Q: What surface does this nanobody cover on its target, the FAD assembly factor SdhE from Acetobacteraceae? These are the starting sequences.

Target: MPPVTIPDEAPGDAETLPPRQRRMLFRALHRGTKECDLMLGGFVRRNIADFSGPELAELERILEMPDVDLTDWLSGRRPVPEEARGPLLDRIISAAGEPGSGMPDEIR

Nanobody: EVQLVESGGGLVQAGGSLRLSCVASGIILSEVLVAWYRQPPGNERDWVATIEGERINYADSVKGRFTVSRDNAKNTLYLQMNSLEPEDTATYYCWDYLSDIWGQGTLVTVSS

Here is the predicted structure of the unmutated complex.
């Protein structure tokens, strides 16, 4: 196998995680839109090592959600429906609204 | 043993199309996370697209031009590349997340 860099942009972070969390981080970082990758992927990268079991379970549900919905919710363009709400999603949305999140000005 | 074999690369003019194949053995593609990556000459590998089950995600740079599909009966992943640009020139790889196995790659050259 030819020598290649690890697919993640921050390979050291991924190397310390158990396989389940590594896959979840990969999925969070590779949604394909800059907004979602920055808001969701960035949050997960910063926090996944400290997630509790319930937070990991909620993250699994969040990762199954459509990218259009996640992007709209995280950017504030549409309200989060009650059936999608949860403590982790609320934290991610709150973090996405903070200055310096990397979101374009128009998204706010 | 997991094996991934890419094919379908070649020389194509800008605006043209190619379809790449990735034949898998040792895994069942419908049950795993598999991705297409590409490595432009002299550069690092870039993520192109991921498929897991029915969910497909594309990098912004290829969205609308590239399409991933899977033939479960042949255990083969496809990358249909349309409206090719010189910037798409790269060796294209398929990659199995769980095993961390890469194919040997197939070279795509897009001339202006």

A: It covers an arginine-rich helix carrying the target's R23, F26 and R27, the following loop from H30 to G32, and nearby E64 and D67. Numbering runs sequentially along each chain, without an antibody scheme. All structures and effects on binding here are model predictions, not laboratory measurements.

Q: The first trial is D100I, in the binder's CDR3. How does it fare?

A: It ranks lower than the starting design, which remains the parent sequence. D100 has no stable contact with the target, yet with isoleucine the model cannot place the binder reliably. The contacts do not explain why.

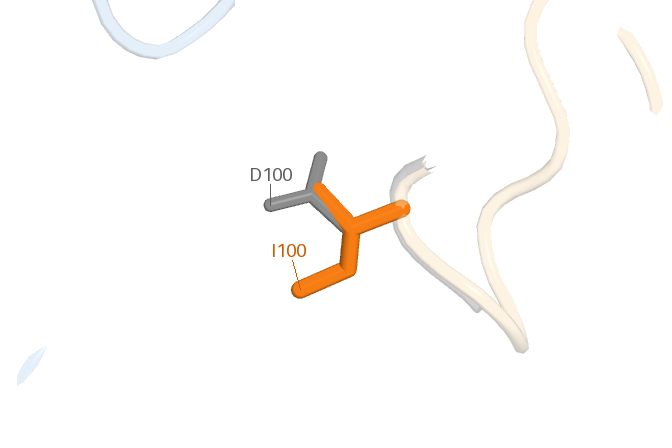
D100I laid onto the parent's pose, with no target residue near enough to draw; close-ups show the old side chain gray, the new one orange and target residues blue. Only one of the repeated predictions is pictured each time, with dashes for its possible hydrogen bonds; the description keeps to bonds found in a majority of the models.

Q: What about L33F, in CDR1?

A: The predicted effect is negative. The binder's L33 rests against the target's F26, and phenylalanine leaves the binding position uncertain. Both side chains are hydrophobic, so the larger, rigid ring may simply fit less well.

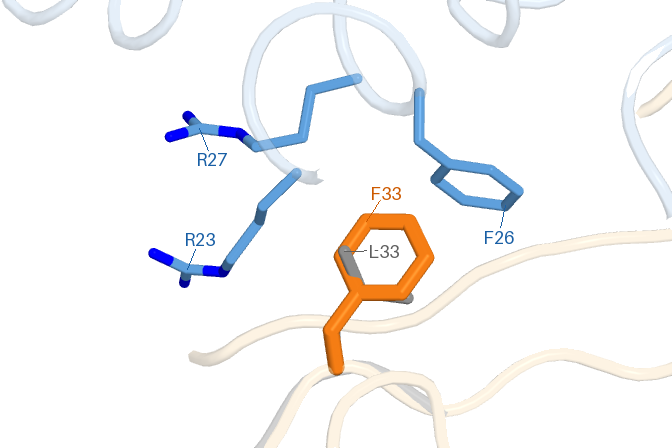
L33F overlaid on the parent's pose, beside the target's R23, F26 and R27.

Q: And Y97T, in CDR3?

A: It is predicted to be harmless, ranking about level, and is not kept. Tyrosine lies against the target's R23 and F26 and hydrogen-bonds to the R23 backbone, whereas the shorter threonine makes no lasting contact. Shifts elsewhere may compensate, including the binder's E52 settling against R23 and its W102 against the target's V4.

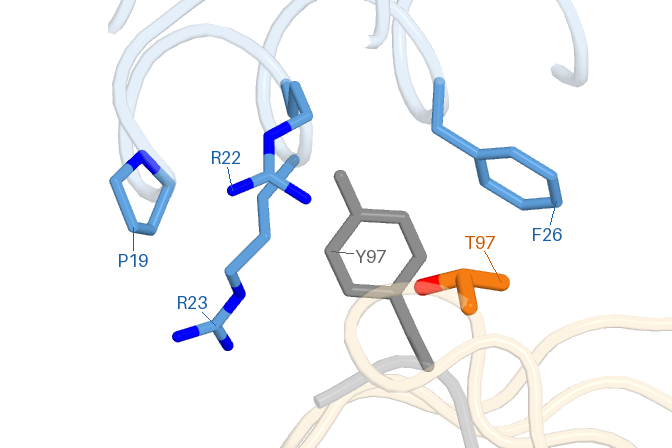
Y97T with the target's P19, R22, R23 and F26.

Q: What does R55S+S99N do, in CDR2 and CDR3?

A: It ranks higher and becomes the parent sequence. The binder's R55 forms a salt bridge with the target's E64 but sits near the target's R27 and R31, which share its positive charge. Serine removes that repulsion and hydrogen-bonds to E64, though some hydrogen bonds to the target's loop backbone disappear. Position 99 makes no consistent contact before or after, so charge relief is a plausible reason, but neither change is tested alone.

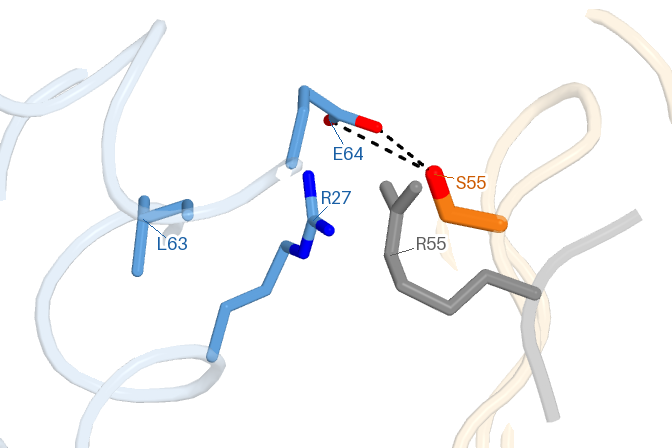
R55S with the target's R27, L63 and E64.

Q: How does D100N turn out?

A: Predicted binding is much weaker. In this parent sequence, the binder's D100 touches the target's V4, and with asparagine no dependable arrangement emerges. Asparagine is nearly the same size but neutral, like the isoleucine before it, so the negative charge may matter. No salt bridge is seen that would confirm this.

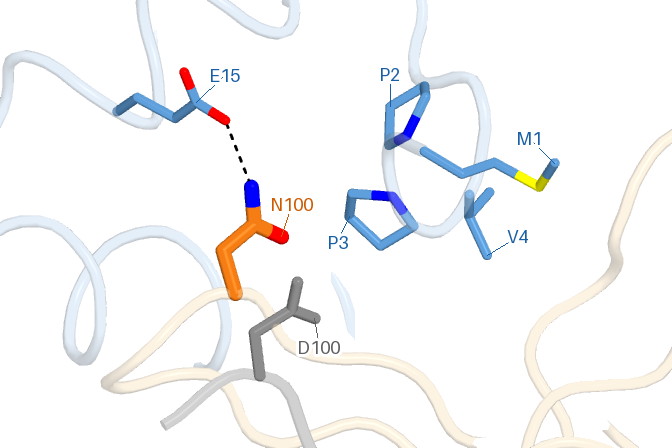
D100N with the target's M1, P2, P3, V4 and E15.

Q: What happens with E52D, in CDR2?

A: This change is predicted to be helpful and is carried forward. Aspartate keeps glutamate's salt bridges to the target's R23 and R27, and now lies against R27 as well as R23. The binder's L33 and E31 backbone also reach R23, and its S55 hydrogen-bonds to R27, although its Y97 lets go of R23. An acid shorter by one carbon may let the binder sit closer to the helix.

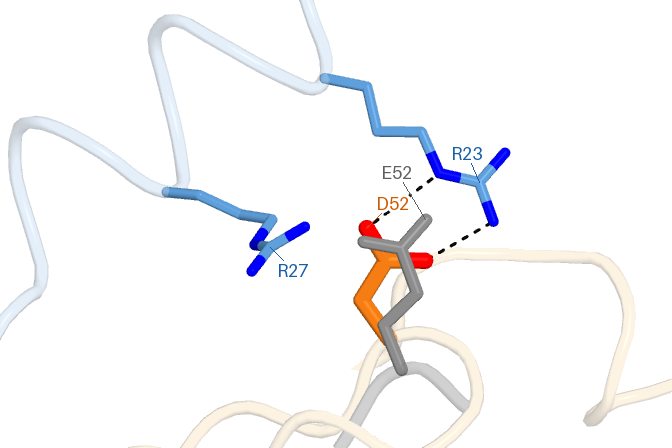
E52D with the target's R23 and R27.

Q: What does L33S do?

A: It ranks far lower. The binder's L33 now nestles among the target's R23, F26 and R27, and with serine the model finds no convincing placement. Arginine has a hydrocarbon stem beneath its charged tip, so this patch can suit a hydrophobic partner. Serine is probably too small and polar to cover it.

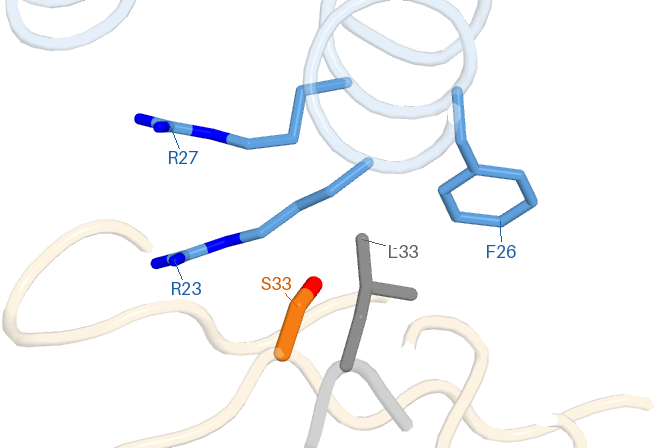
L33S with the target's R23, F26 and R27.

Q: And L33N?

A: The variant is predicted to bind much worse, again with no reliable pose. Asparagine is close to leucine in size, but presents a polar amide to the target's F26 and the arginine stems. Filling the space is apparently not enough.

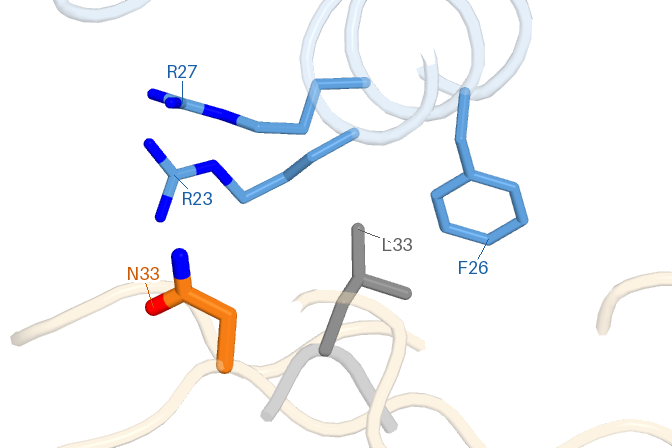
L33N with the target's R23, F26 and R27.

Q: How does L33W+D52E fare?

A: The predicted effect is strongly negative. The model cannot settle on a complex, so neither the leucine's contacts nor the aspartate's salt bridges have a clear replacement. Glutamate reverses an earlier gain, and tryptophan may crowd the target's helix, but their shares of the loss cannot be separated.

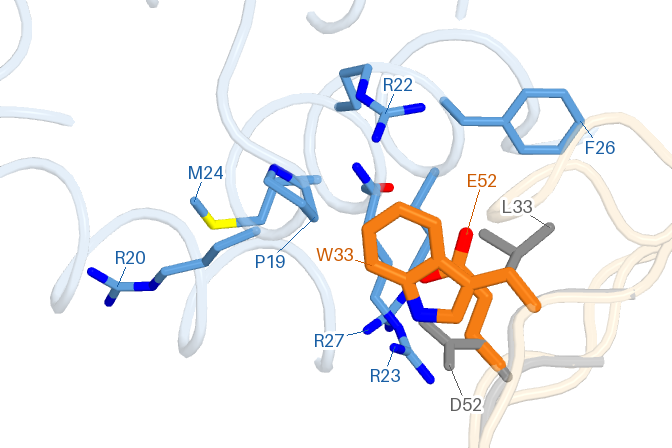
L33W+D52E overlaid on the parent's pose, with target residues including R23, F26 and R27.

Q: What about L33D?

A: It is predicted to be very harmful, leaving the binder's placement unresolved. An acid might seem suited to the target's R23 and R27, but leucine also covers F26 here. Burying a charge against that ring would probably be costly, and the binder's D52 already pairs with both arginines.

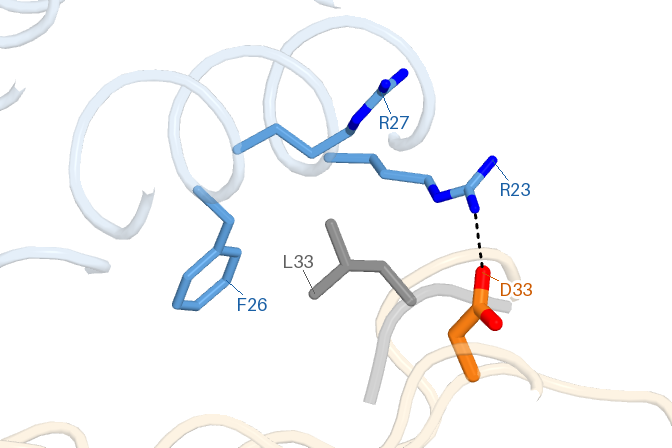
L33D with the target's R23, F26 and R27.

Q: And L33F+D52G?

A: This pair ranks far below the parent sequence and gives no trustworthy pose. Glycine removes the acid that pairs with the target's R23 and R27, while phenylalanine replaces the leucine beside F26. L33F alone ranks lower in the starting design, so the loss cannot be assigned to glycine alone.

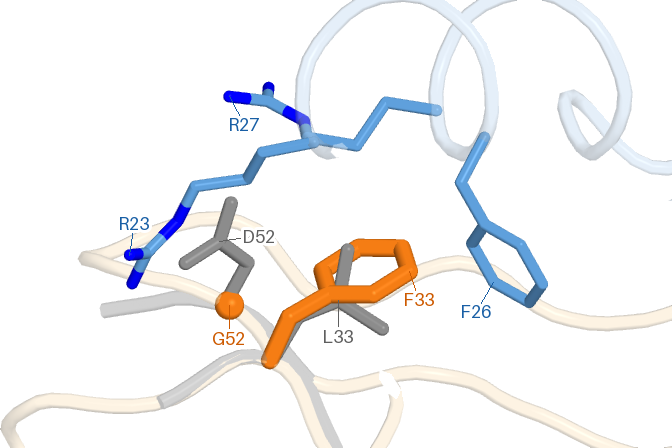
L33F+D52G overlaid on the parent's pose, beside the target's R23, F26 and R27.

Q: What does V32G do, in CDR1?

A: Predicted binding is weaker. Valine and glycine both only graze the target's R23, but the binder's E31 backbone and L98 lose their hold on that arginine, while its Y97 regains contact. Glycine's flexibility may loosen the loop that positions E31.

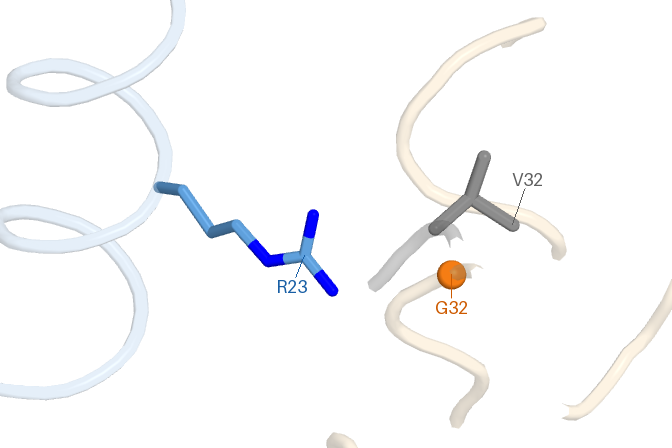
V32G with the target's R23.

Q: How about T50I+Y58G, in CDR2?

A: Together they are predicted to bind much worse. The binder's position 50 rests on the target's F26 with either side chain, and position 58 stays at the fringe of the target's R31 and G32. The binder's L33 and L98 both lose contact with the target's R23. Extra bulk at 50 or lost support at 58 could shift the binder, but the trial does not distinguish them.

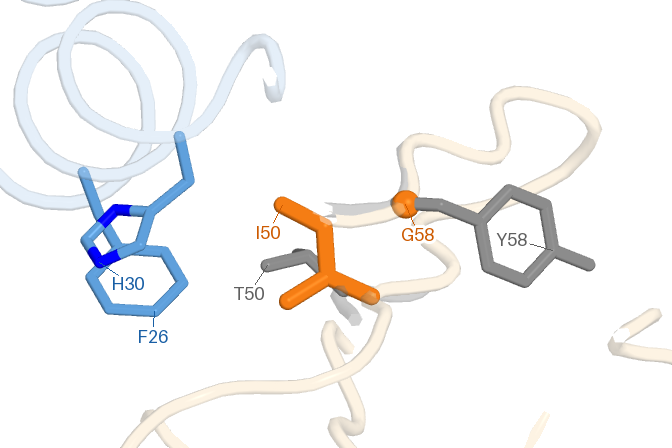
T50I+Y58G with the target's F26 and H30.

Q: What happens with S55L?

A: It ranks much lower. Serine hydrogen-bonds to the target's R27 and E64, whereas leucine only presses against them. The binder's E31 and L98 also lose contact with the target's R23, although its Y97 gains it. Given the earlier arginine, a small, neutral hydrogen-bonding group seems best suited to this spot between opposite charges.

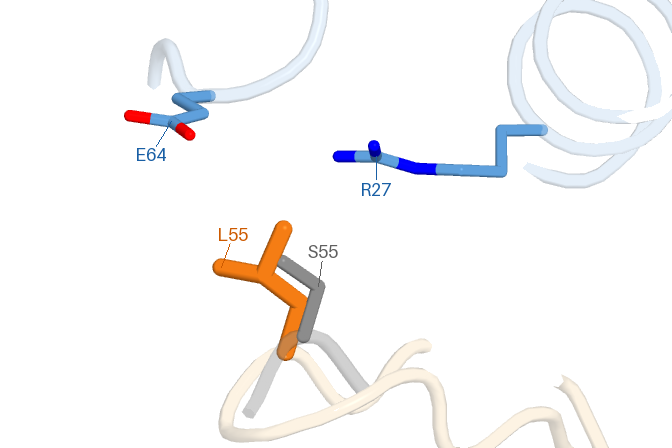
S55L with the target's R27 and E64.

Q: And L33Y?

A: Predicted binding is far weaker. Tyrosine touches the target's R23 but gives up leucine's contacts with F26 and R27, and the binder's D52 loses its salt bridge to R27. The binder's N57 and K63 regain hydrogen bonds to the target's loop backbone, evidently without making up the difference. The ring may push the binder off the helix, consistent with the other aromatics tried here.

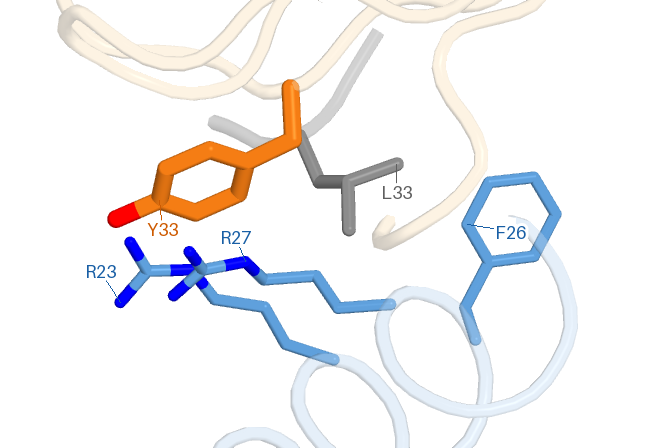
L33Y with the target's R23, F26 and R27.

Q: What does Y97R+L98I do, in CDR3?

A: The pair is predicted to be very harmful. In the parent sequence, Y97 lies against the target's R22 and F26, and L98 against R22 and R23; the variant cannot be placed with confidence. The target's arginines may repel the new one, although isoleucine's different branching could also contribute.

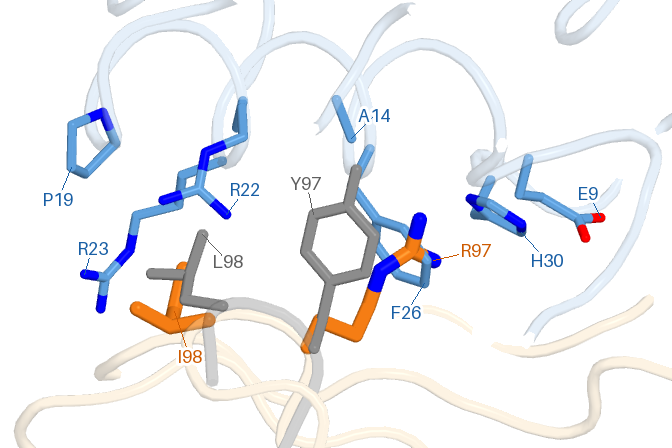
Y97R+L98I overlaid on the parent's pose, with target residues including R22, R23 and F26.

Q: How does Y97H fare?

A: It is predicted to bind better and becomes the parent sequence. Histidine keeps tyrosine's contacts with the target's R22 and F26 and adds R23, which the binder's L98 releases. Its smaller, usually neutral ring may fit more easily among these residues. Threonine's level result in the starting design suggests that a ring is not essential.

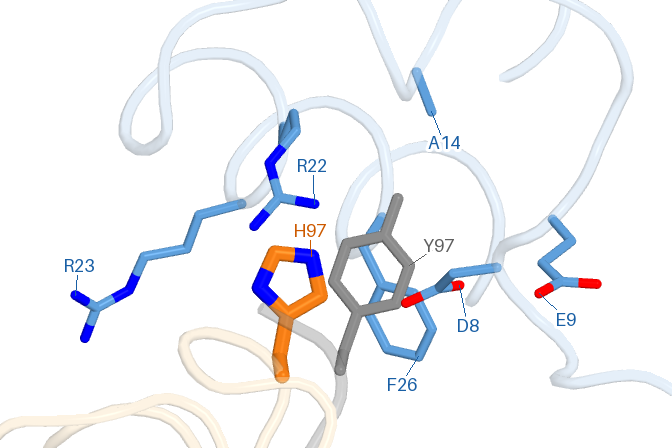
Y97H with target residues including R22, R23 and F26.

Q: Which design is best overall?

A: The one carrying E52D+R55S+Y97H+S99N. It ranks far higher than the start, and its predicted interface is moderately confident.

Final nanobody: EVQLVESGGGLVQAGGSLRLSCVASGIILSEVLVAWYRQPPGNERDWVATIDGESINYADSVKGRFTVSRDNAKNTLYLQMNSLEPEDTATYYCWDHLNDIWGQGTLVTVSS

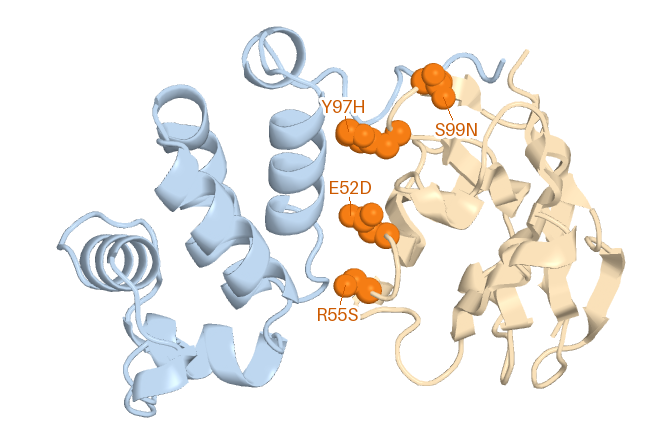
The final complex, with the target pale blue, the binder pale orange and the side chains that differ from the start as orange spheres.

Q: What does this target want from a binder?

A: The predictions favor a close fit around the target's F26 and the arginines beside it. The binder's L33, T50, W95 and H97 surround F26. At 33, leucine outranks every small, polar, acidic or aromatic replacement tried, and at 97 a compact ring does best.

They also favor a short acid at binder position 52, pairing with the target's R23 and R27, and a small hydrogen-bonding side chain at 55, between the target's R27 and E64. The binder's W47 and D60 hold the target's loop around G32, though no trial changes them.

The predictions argue against a bulky hydrophobe at binder position 55, glycine at 32 and replacing D100, even though its role is unexplained. Positive charge near the target's arginines also looks unfavorable, but that inference comes only from paired changes.